The target is the bacterial chemotaxis protein CheW.

Target sequence: MDAAIDDLLRGPAQAALELEPAQCLTLAAAAEIFAIDTQCVREIIEYSQVTRVPMMPDFICGVINLRGAVVPVIDLQARFGKGRASLGQRTCIVILEVAGEQESQVLGLVVDSVNEVIEIESADIKPAPVIGNRIRADFIRGMVKVRGQFLTLLQMDRVLCVSEIVALVH

Starting minibinder sequence: SAKELRDELRALLDEGEREGLEYDEDGQNLVFIFYNFLDNKEVSERTSEFNLLIFIKIAKWILIVARARQ

Co-folded model of the target and the binder:
């Protein structure tokens, strides 16, 4: 079997059928561990000076200056309706690029800590329970099992829904 | 357009300067951050209209809060 022939058989159609494992970032917020898809994660920085903004919903912490860019920052715990997070030594800001209708948006997400990157398969994502969820159901993409424990996989385009946030900032 | 939004943001900041408004610490930081952002054309020209609209709303509220303190 010629290696060059194997490469041809692995063309674009074959590559699409052999999807890479999805990667999720696990993080702590509101005394729970959550997972988010790494595709939207651009970088993770230590929590630093966040400039507060007036007359915004409580989940909007403020803005940061990221190498000259102004990035709005969201408190994930407050977004869940659980009051503002306590700042600690492990607090960090996850810089995310979230798709909007016409363009992507760059936002920061304050979390209590970032733990690890895990690989999951889409078949291993289970539906969230119909009732008993501690956060809005539309924030939940599903549940993933990590080392025998189920973690909530967040639906980041709903958690950081651009149109909803704009409506609240008016 | 994105250019019009950047111009509006700068005009709002300039309005506060012409009025001689005194800001609290957070307002001063925001004004400084926004001016530096606008002067960095490489960054500001890549910023989405969505984020620019948020910045304009923030700038408008900074002016309102500062005026109320005077």
């Amino acid at each position: 079997m010629d290696a060059a022939i194997d490469d041809l058989l692995r063309g674009p159609a074959q590559a699409a059928l052999e999807l890479e494992p999805a990667q999720c970032l696990t993080l702590a917020a509101a005394a729970e561990i959550f997972a988010i898809d790494t595709q939207c994660v651009r970088e993770i920085i230590e929590y630093s000076q966040v400039t507060r903004v007036p007359m915004m919903p409580d989940f909007i912490c403020g803005v940061i200056n990221l190498r000259g860019a102004v990035v709005p920052v969201i408190d994930l715990q407050a977004r869940f309706g659980k009051g503002r997070a306590s700042l600690g030594q492990r607090t960090c800001i996850v810089i995310l690029e979230v798709a909007g209708e016409q363009e992507s948006q760059v936002l920061g997400l304050v979390v209590d800590s970032v733990n690890e990157v895990i690989e999951i398969e889409s078949a291993d994502i289970k539906p969230a329970p119909v009732i008993g969820n501690r956060i809005r159901a539309d924030f939940i993409r599903g549940m993933v099992k990590v080392r025998g424990q189920f973690l909530t996989l967040l639906q980041m385009d709903r958690v950081l829904c651009v149109s909803e946030i704009v409506a609240l900032v008016h | 357009s994105a250019k019009e939004l950047r111009d509006e943001l700068r005009a709002l900041l300039d309005e506060g300067e012409r009025e001689g408004l005194e800001y609290d610490e957070d307002g001063q930081n925001l004004v400084f951050i926004f001016y530096n952002f606008l002067d960095n054309k490489e960054v500001s020209e890549r910023t989405s209209e969505f984020n620019l609209l948020i910045f304009i709303k923030i700038a408008k509220w900074i002016l309102i809060v500062a005026r109320a303190r005077q």

All structures here, and all verdicts on whether an edit strengthens, weakens or preserves binding, are computed rather than measured.

The first variant is N51T, and predicted binding is weaker than for the starting design. In binder helix 4, N51 hydrogen-bonds to the backbone of CheW V106. Threonine is shorter and may not reach as far toward the target, but the variant cannot be placed reliably on CheW, so this is only an inference. The starting design is kept.

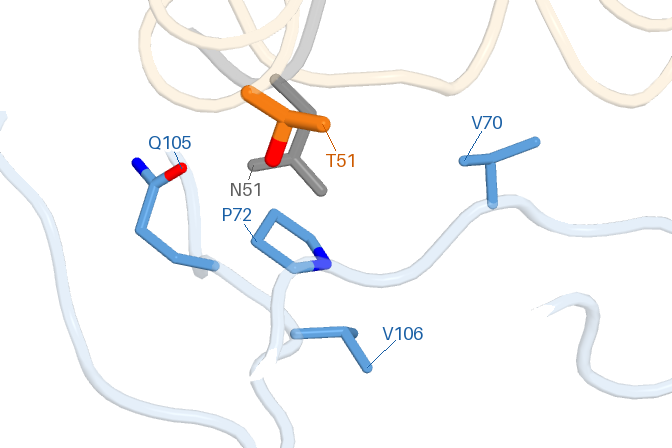
N51T, with the old side chain in gray, the new one in orange, and CheW V70, P72, Q105 and V106 in blue. Throughout, dashed lines are the polar contacts of just the one model drawn; only those that persist from model to model count as bonds in the text.

L30A+V43A brings a large predicted gain. In binder helix 2, L30 rests against CheW T51 and V53, whereas alanine only grazes T51. In helix 3, A43 keeps the valine's contact with CheW A69 but gives up G68, and elsewhere binder L53 meets CheW V166. Smaller side chains may let the binder settle more comfortably, though neither edit can be credited alone. Both are carried forward.

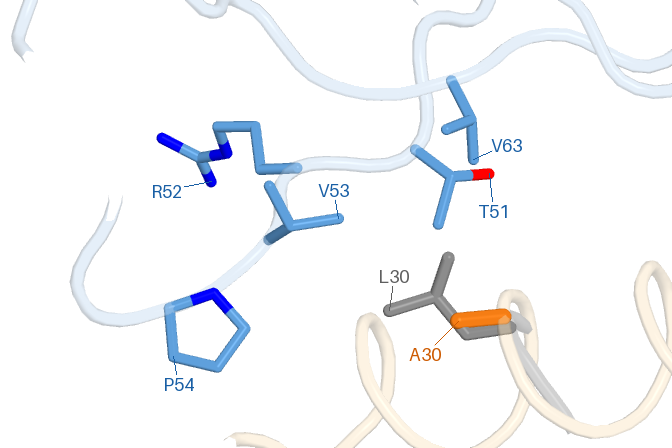
L30A beside CheW T51, R52, V53, P54 and V63.

With N51Y, predicted binding is much weaker than for the best design so far. Tyrosine keeps the hydrogen bond to CheW V106 and the contact with P72, and adds packing against Q105, V106 and L107. However, binder E49 and K57 lose their hydrogen bonds to CheW E103 and V169, and binder L53 leaves CheW V166. The bulky ring may gain its contacts by displacing helix 4.

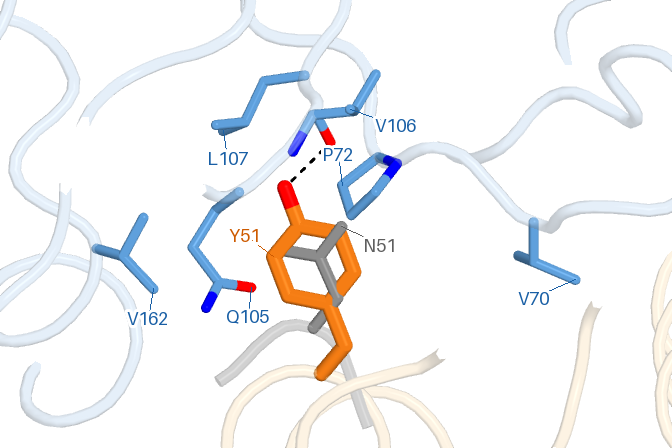
N51Y among CheW P72, Q105, V106 and L107.

A43N gives a large predicted loss. The asparagine still lies against CheW A69 and adds a hydrogen bond to the backbone of G68, so the contacts do not explain the result. One possibility is that stripping water from the amide costs more than the new bond returns. Alanine stays.

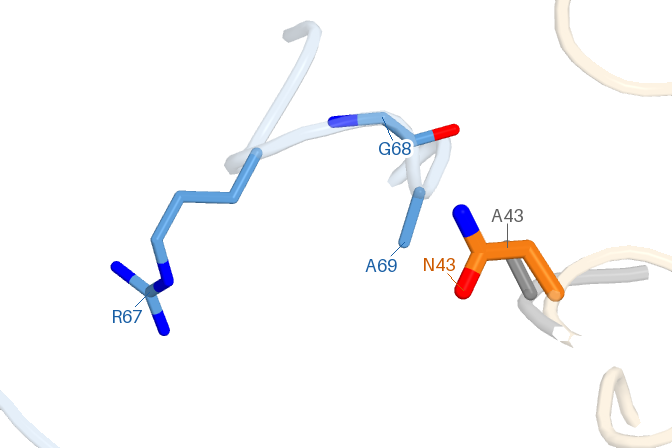
A43N next to CheW R67, G68 and A69.

Predicted binding is weaker with A30Y. Where alanine hardly reaches the target, tyrosine lies against CheW T51, V53 and V63 and hydrogen-bonds to the backbones of T51 and V63. Yet along helix 2, binder D26, I33 and F34 lose their packing with CheW R52, N65 and V70, respectively. A large residue here may prop the helix away, which would also fit the earlier result with leucine removed.

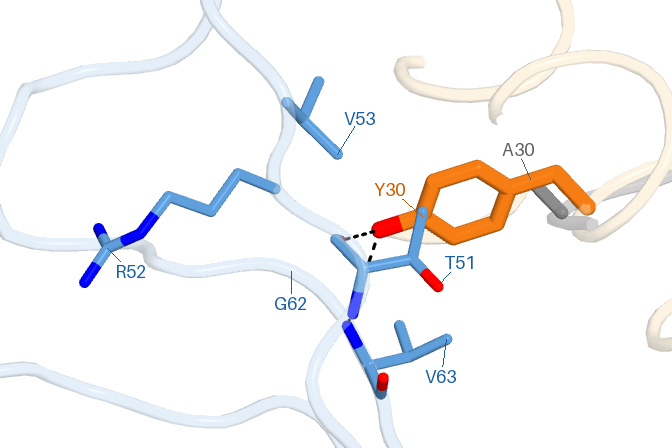
A30Y with CheW T51, R52, V53 and V63.

F37V makes predicted binding much weaker. Binder F37, in helix 2, covers CheW A69 and V70, a nonpolar patch on a strand. With valine, no dependable arrangement of the complex emerges. The short, branched side chain probably cannot span the surface that the ring covers.

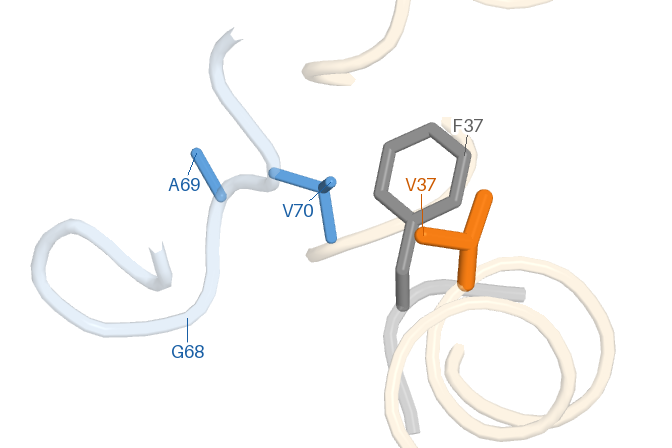
F37V facing CheW G68, A69 and V70.

I54F makes predicted binding much stronger. In helix 4, isoleucine touches CheW P72 and V166, and phenylalanine keeps both while extending to I60. Binder K57 also gains a hydrogen bond to the backbone of CheW V166, although binder N51 and L53 lose some packing. The ring appears to fill a hydrophobic hollow more completely, and F54 joins the best design so far.

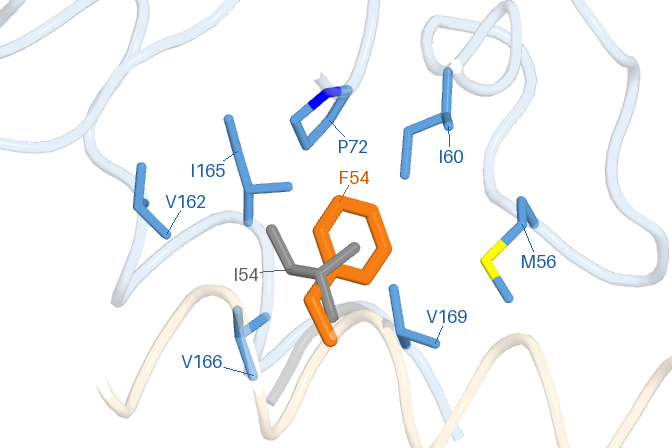
I54F among CheW M56, I60, P72, I165 and V166.

The pair N29S+F34I produces a large predicted loss. Both positions are in helix 2, where N29 contacts CheW T51 and F34 contacts CheW V70. The variant's position on the target is too uncertain for its contacts to be read. Shrinking both side chains may undermine this helix's hold, but their separate effects are unknown.

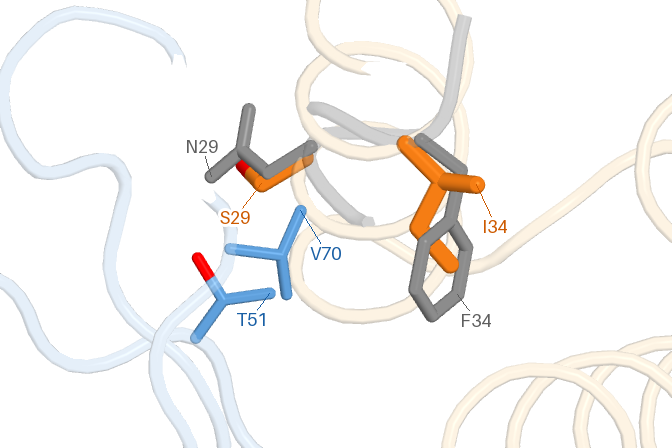
N29S+F34I opposite CheW T51 and V70.

For A43L+F50R, predicted binding is much weaker. Leucine touches CheW G68 as well as A69, as valine and asparagine did. In helix 4, arginine forms a salt bridge with CheW E101 and stays against S163, but loses the phenylalanine's contact with V162. Binder F37 also leaves CheW A69, and binder E49 loses its backbone hydrogen bond to CheW E103. Crowding at position 43, a charge near nonpolar surface at position 50, or both could be responsible.

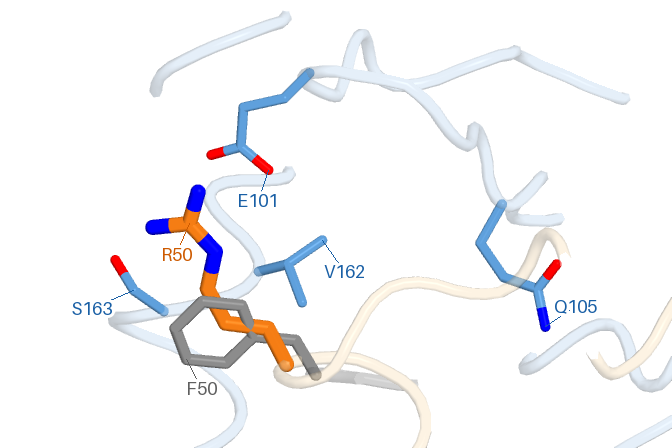
F50R near CheW E101, Q105, V162 and S163.

F34L leads to a large predicted loss. The phenylalanine sits against CheW V70, which leucine only brushes. Its binder neighbor I33 also loses CheW N65 and V70 and meets T51 instead. Since this edit is made alone, it suggests that being hydrophobic is not enough at position 34, and that the ring's reach or shape matters.

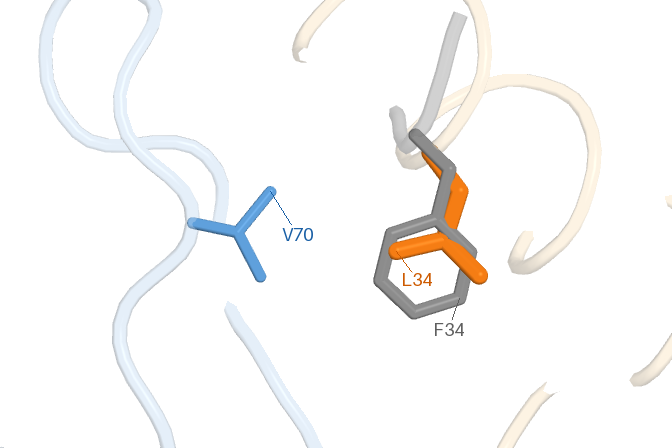
F34L beside CheW V70.

W61A leaves predicted binding about the same. The tryptophan in helix 4 contacts CheW M55, while alanine contacts both P54 and M55. Binder I64 and V65 also reach that methionine, and binder D26 gains a hydrogen bond to the backbone of CheW R52, while binder K57 loses its bond to CheW V166. These shifts may offset the missing ring. The edit is not kept.

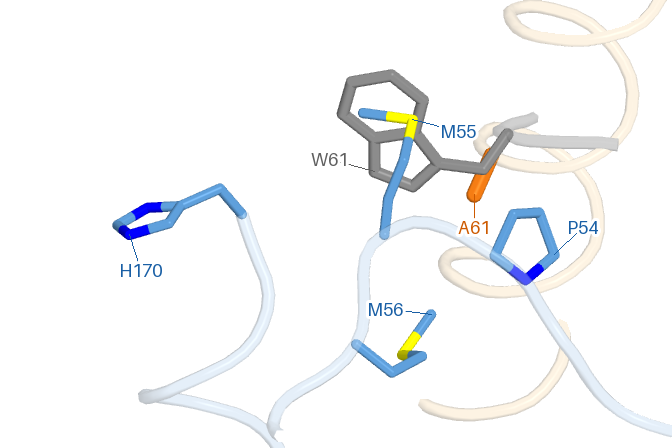
W61A with CheW P54, M55, M56 and H170.

Predicted binding is much weaker with D26H+W61Y. In helix 2, histidine replaces the aspartate's salt bridge to CheW R52 with a hydrogen bond to that residue's backbone. Tyrosine lies against CheW M55 and M56 and bonds to the backbones of V169 and H170, while binder K57 loses its bond to CheW V166. The lost charge pair is a plausible cause, but a cost from the tyrosine cannot be excluded.

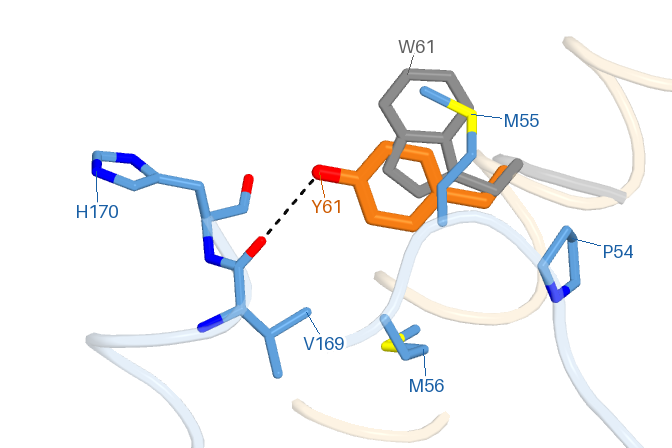
W61Y among CheW M55, M56, V169 and H170.

D26W+N29Q results in a large predicted loss. Before the edits, binder D26 pairs with CheW R52 and binder N29 rests on CheW T51; afterward, no trustworthy binding position is found. Tryptophan removes the negative charge and adds considerable bulk, while glutamine lengthens the amide side chain. Either could disturb the fit of helix 2.

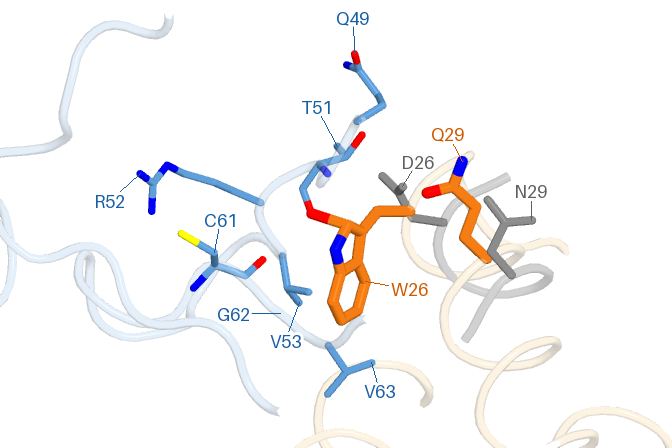
D26W+N29Q near CheW Q49, T51, R52, V53 and V63.

With L53I+I62V, predicted binding is essentially unchanged. Both are conservative edits in helix 4. Binder L53 has no consistent target contact in the best design so far, and isoleucine only skims CheW V166. Valine at position 62 meets CheW P54 just as isoleucine does. Little changes at the interface, and neither edit is adopted.

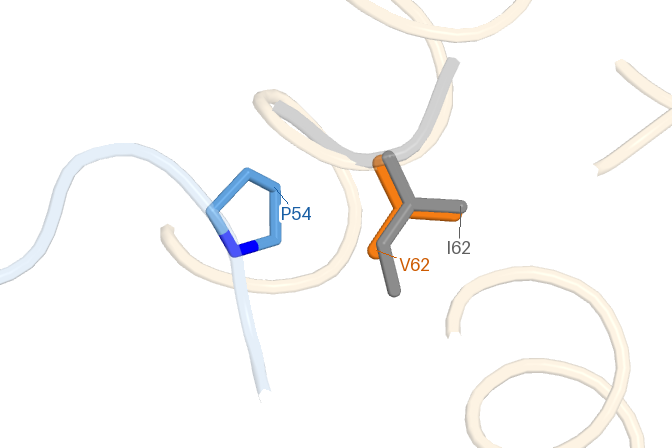
I62V next to CheW P54.

D26E+F54M causes a large predicted loss. Glutamate keeps the negative charge and still touches CheW R52, but the salt bridge disappears, a reminder that charge pairing depends on geometry. Methionine keeps CheW P72 and picks up I165, but loses the ring's contacts with I60 and V166. Each edit gives up a plausibly useful interaction, so the loss cannot be assigned to just one.

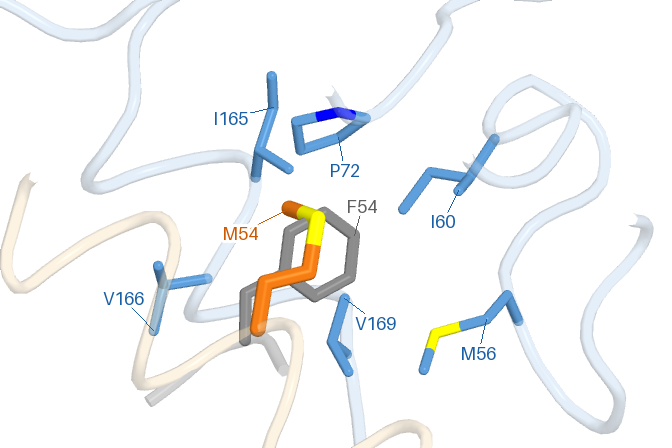
F54M among CheW M56, I60, P72, I165 and V166.

W61N yields a predicted gain. Where tryptophan simply leans on CheW M55, asparagine fits against P54 and M55 and hydrogen-bonds to the backbone of both. Binder F54 now reaches CheW M56 and binder I64 reaches CheW M55, though binder K57 loses its bond to CheW V166. Since alanine made no clear difference, the amide's pairing with this target loop may supply the benefit. N61 is carried forward.

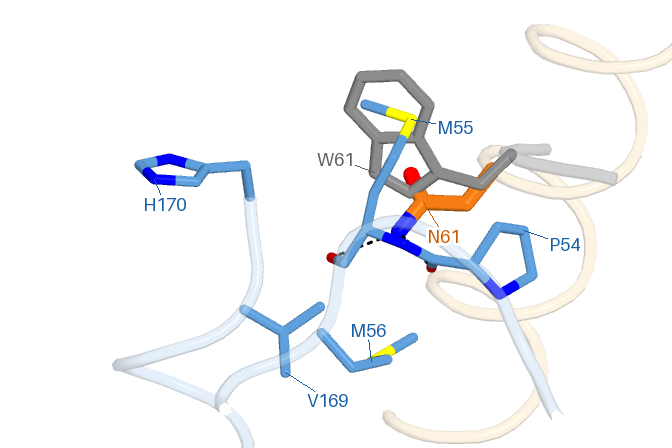
W61N alongside CheW P54, M55 and M56.

Predicted binding is stronger with F50G+N51L. Glycine gives up the ring's packing against CheW V162 and S163 and makes only glancing contacts. Leucine trades the hydrogen bond to CheW V106 for packing against P72, Q105 and V162. Binder S48 gains a hydrogen bond to CheW Q105, and binder K57 regains its bond to CheW V166. Removing the ring may make room for leucine, but neither edit is tested alone. Both enter the best design so far.

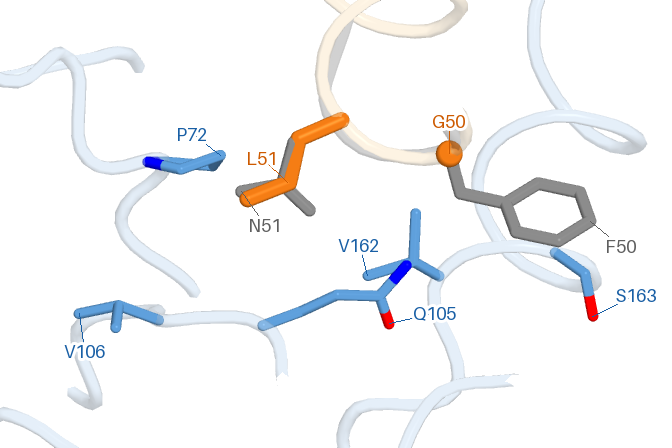
F50G+N51L with CheW P72, Q105, V106, V162 and S163.

N61A+V65I has no clear effect on predicted binding. Both helix 4 positions still contact CheW P54 and M55, but the asparagine's hydrogen bonds are gone. Binder F54 loses CheW M56, while binder D26 gains a hydrogen bond to the backbone of CheW R52. That bond or the larger isoleucine may compensate, or the asparagine's bonds may be worth less than they seemed. The design keeps N61 and V65.

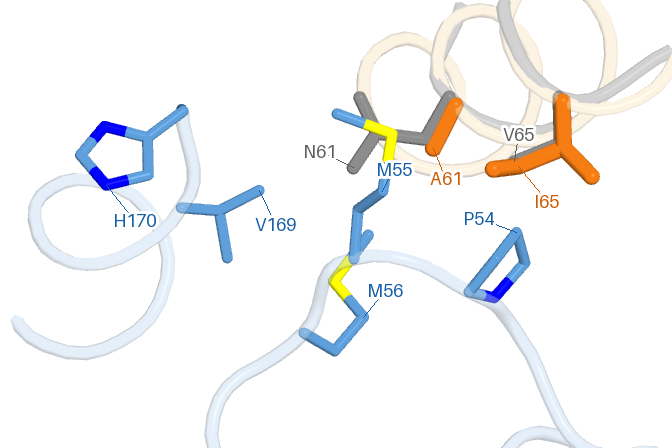
N61A+V65I beside CheW P54, M55 and M56.

The best design overall carries L30A+V43A+F50G+N51L+I54F+W61N. Its predicted binding is much stronger than that of the starting design, and its interface is modelled with confidence.

Final sequence: SAKELRDELRALLDEGEREGLEYDEDGQNAVFIFYNFLDNKEASERTSEGLLLFFIKIAKNILIVARARQ

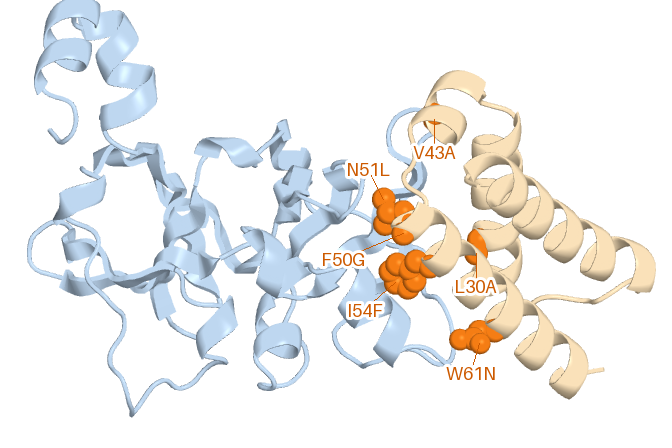
The whole final complex, with CheW in pale blue, the binder in pale orange and the side chains that differ from the start as orange spheres.

Against CheW, the predictions favor a largely hydrophobic interface carried by binder helices 2 and 4. Phenylalanine is preferred at binder positions 34 and 37, over CheW V70 and A69, and at position 54, where it sits among CheW M56, I60, P72, I165 and V166. Binder I33, F55 and I58 extend this surface, and K57 bonds to the target's backbone, though none of these is varied. Leucine at binder position 51 is favored together with glycine at 50.

Around that core, the predictions favor short side chains. Alanines at binder positions 30 and 43 appear to leave room for a close fit. Asparagine at 61 can bond to the backbone of CheW P54 and M55, although alanine is tolerated. Aspartate at 26, beside CheW R52, seems worth keeping, but it is only ever replaced alongside another edit, and the final model shows packing there without the salt bridge.

The predictions argue against swapping the core rings for aliphatic side chains, enlarging the two alanines, or putting threonine or tyrosine at position 51, at least next to F50. They also caution against judging an edit by its own new hydrogen bond or salt bridge, since several variants gain one while losing contacts elsewhere and end with weaker predicted binding.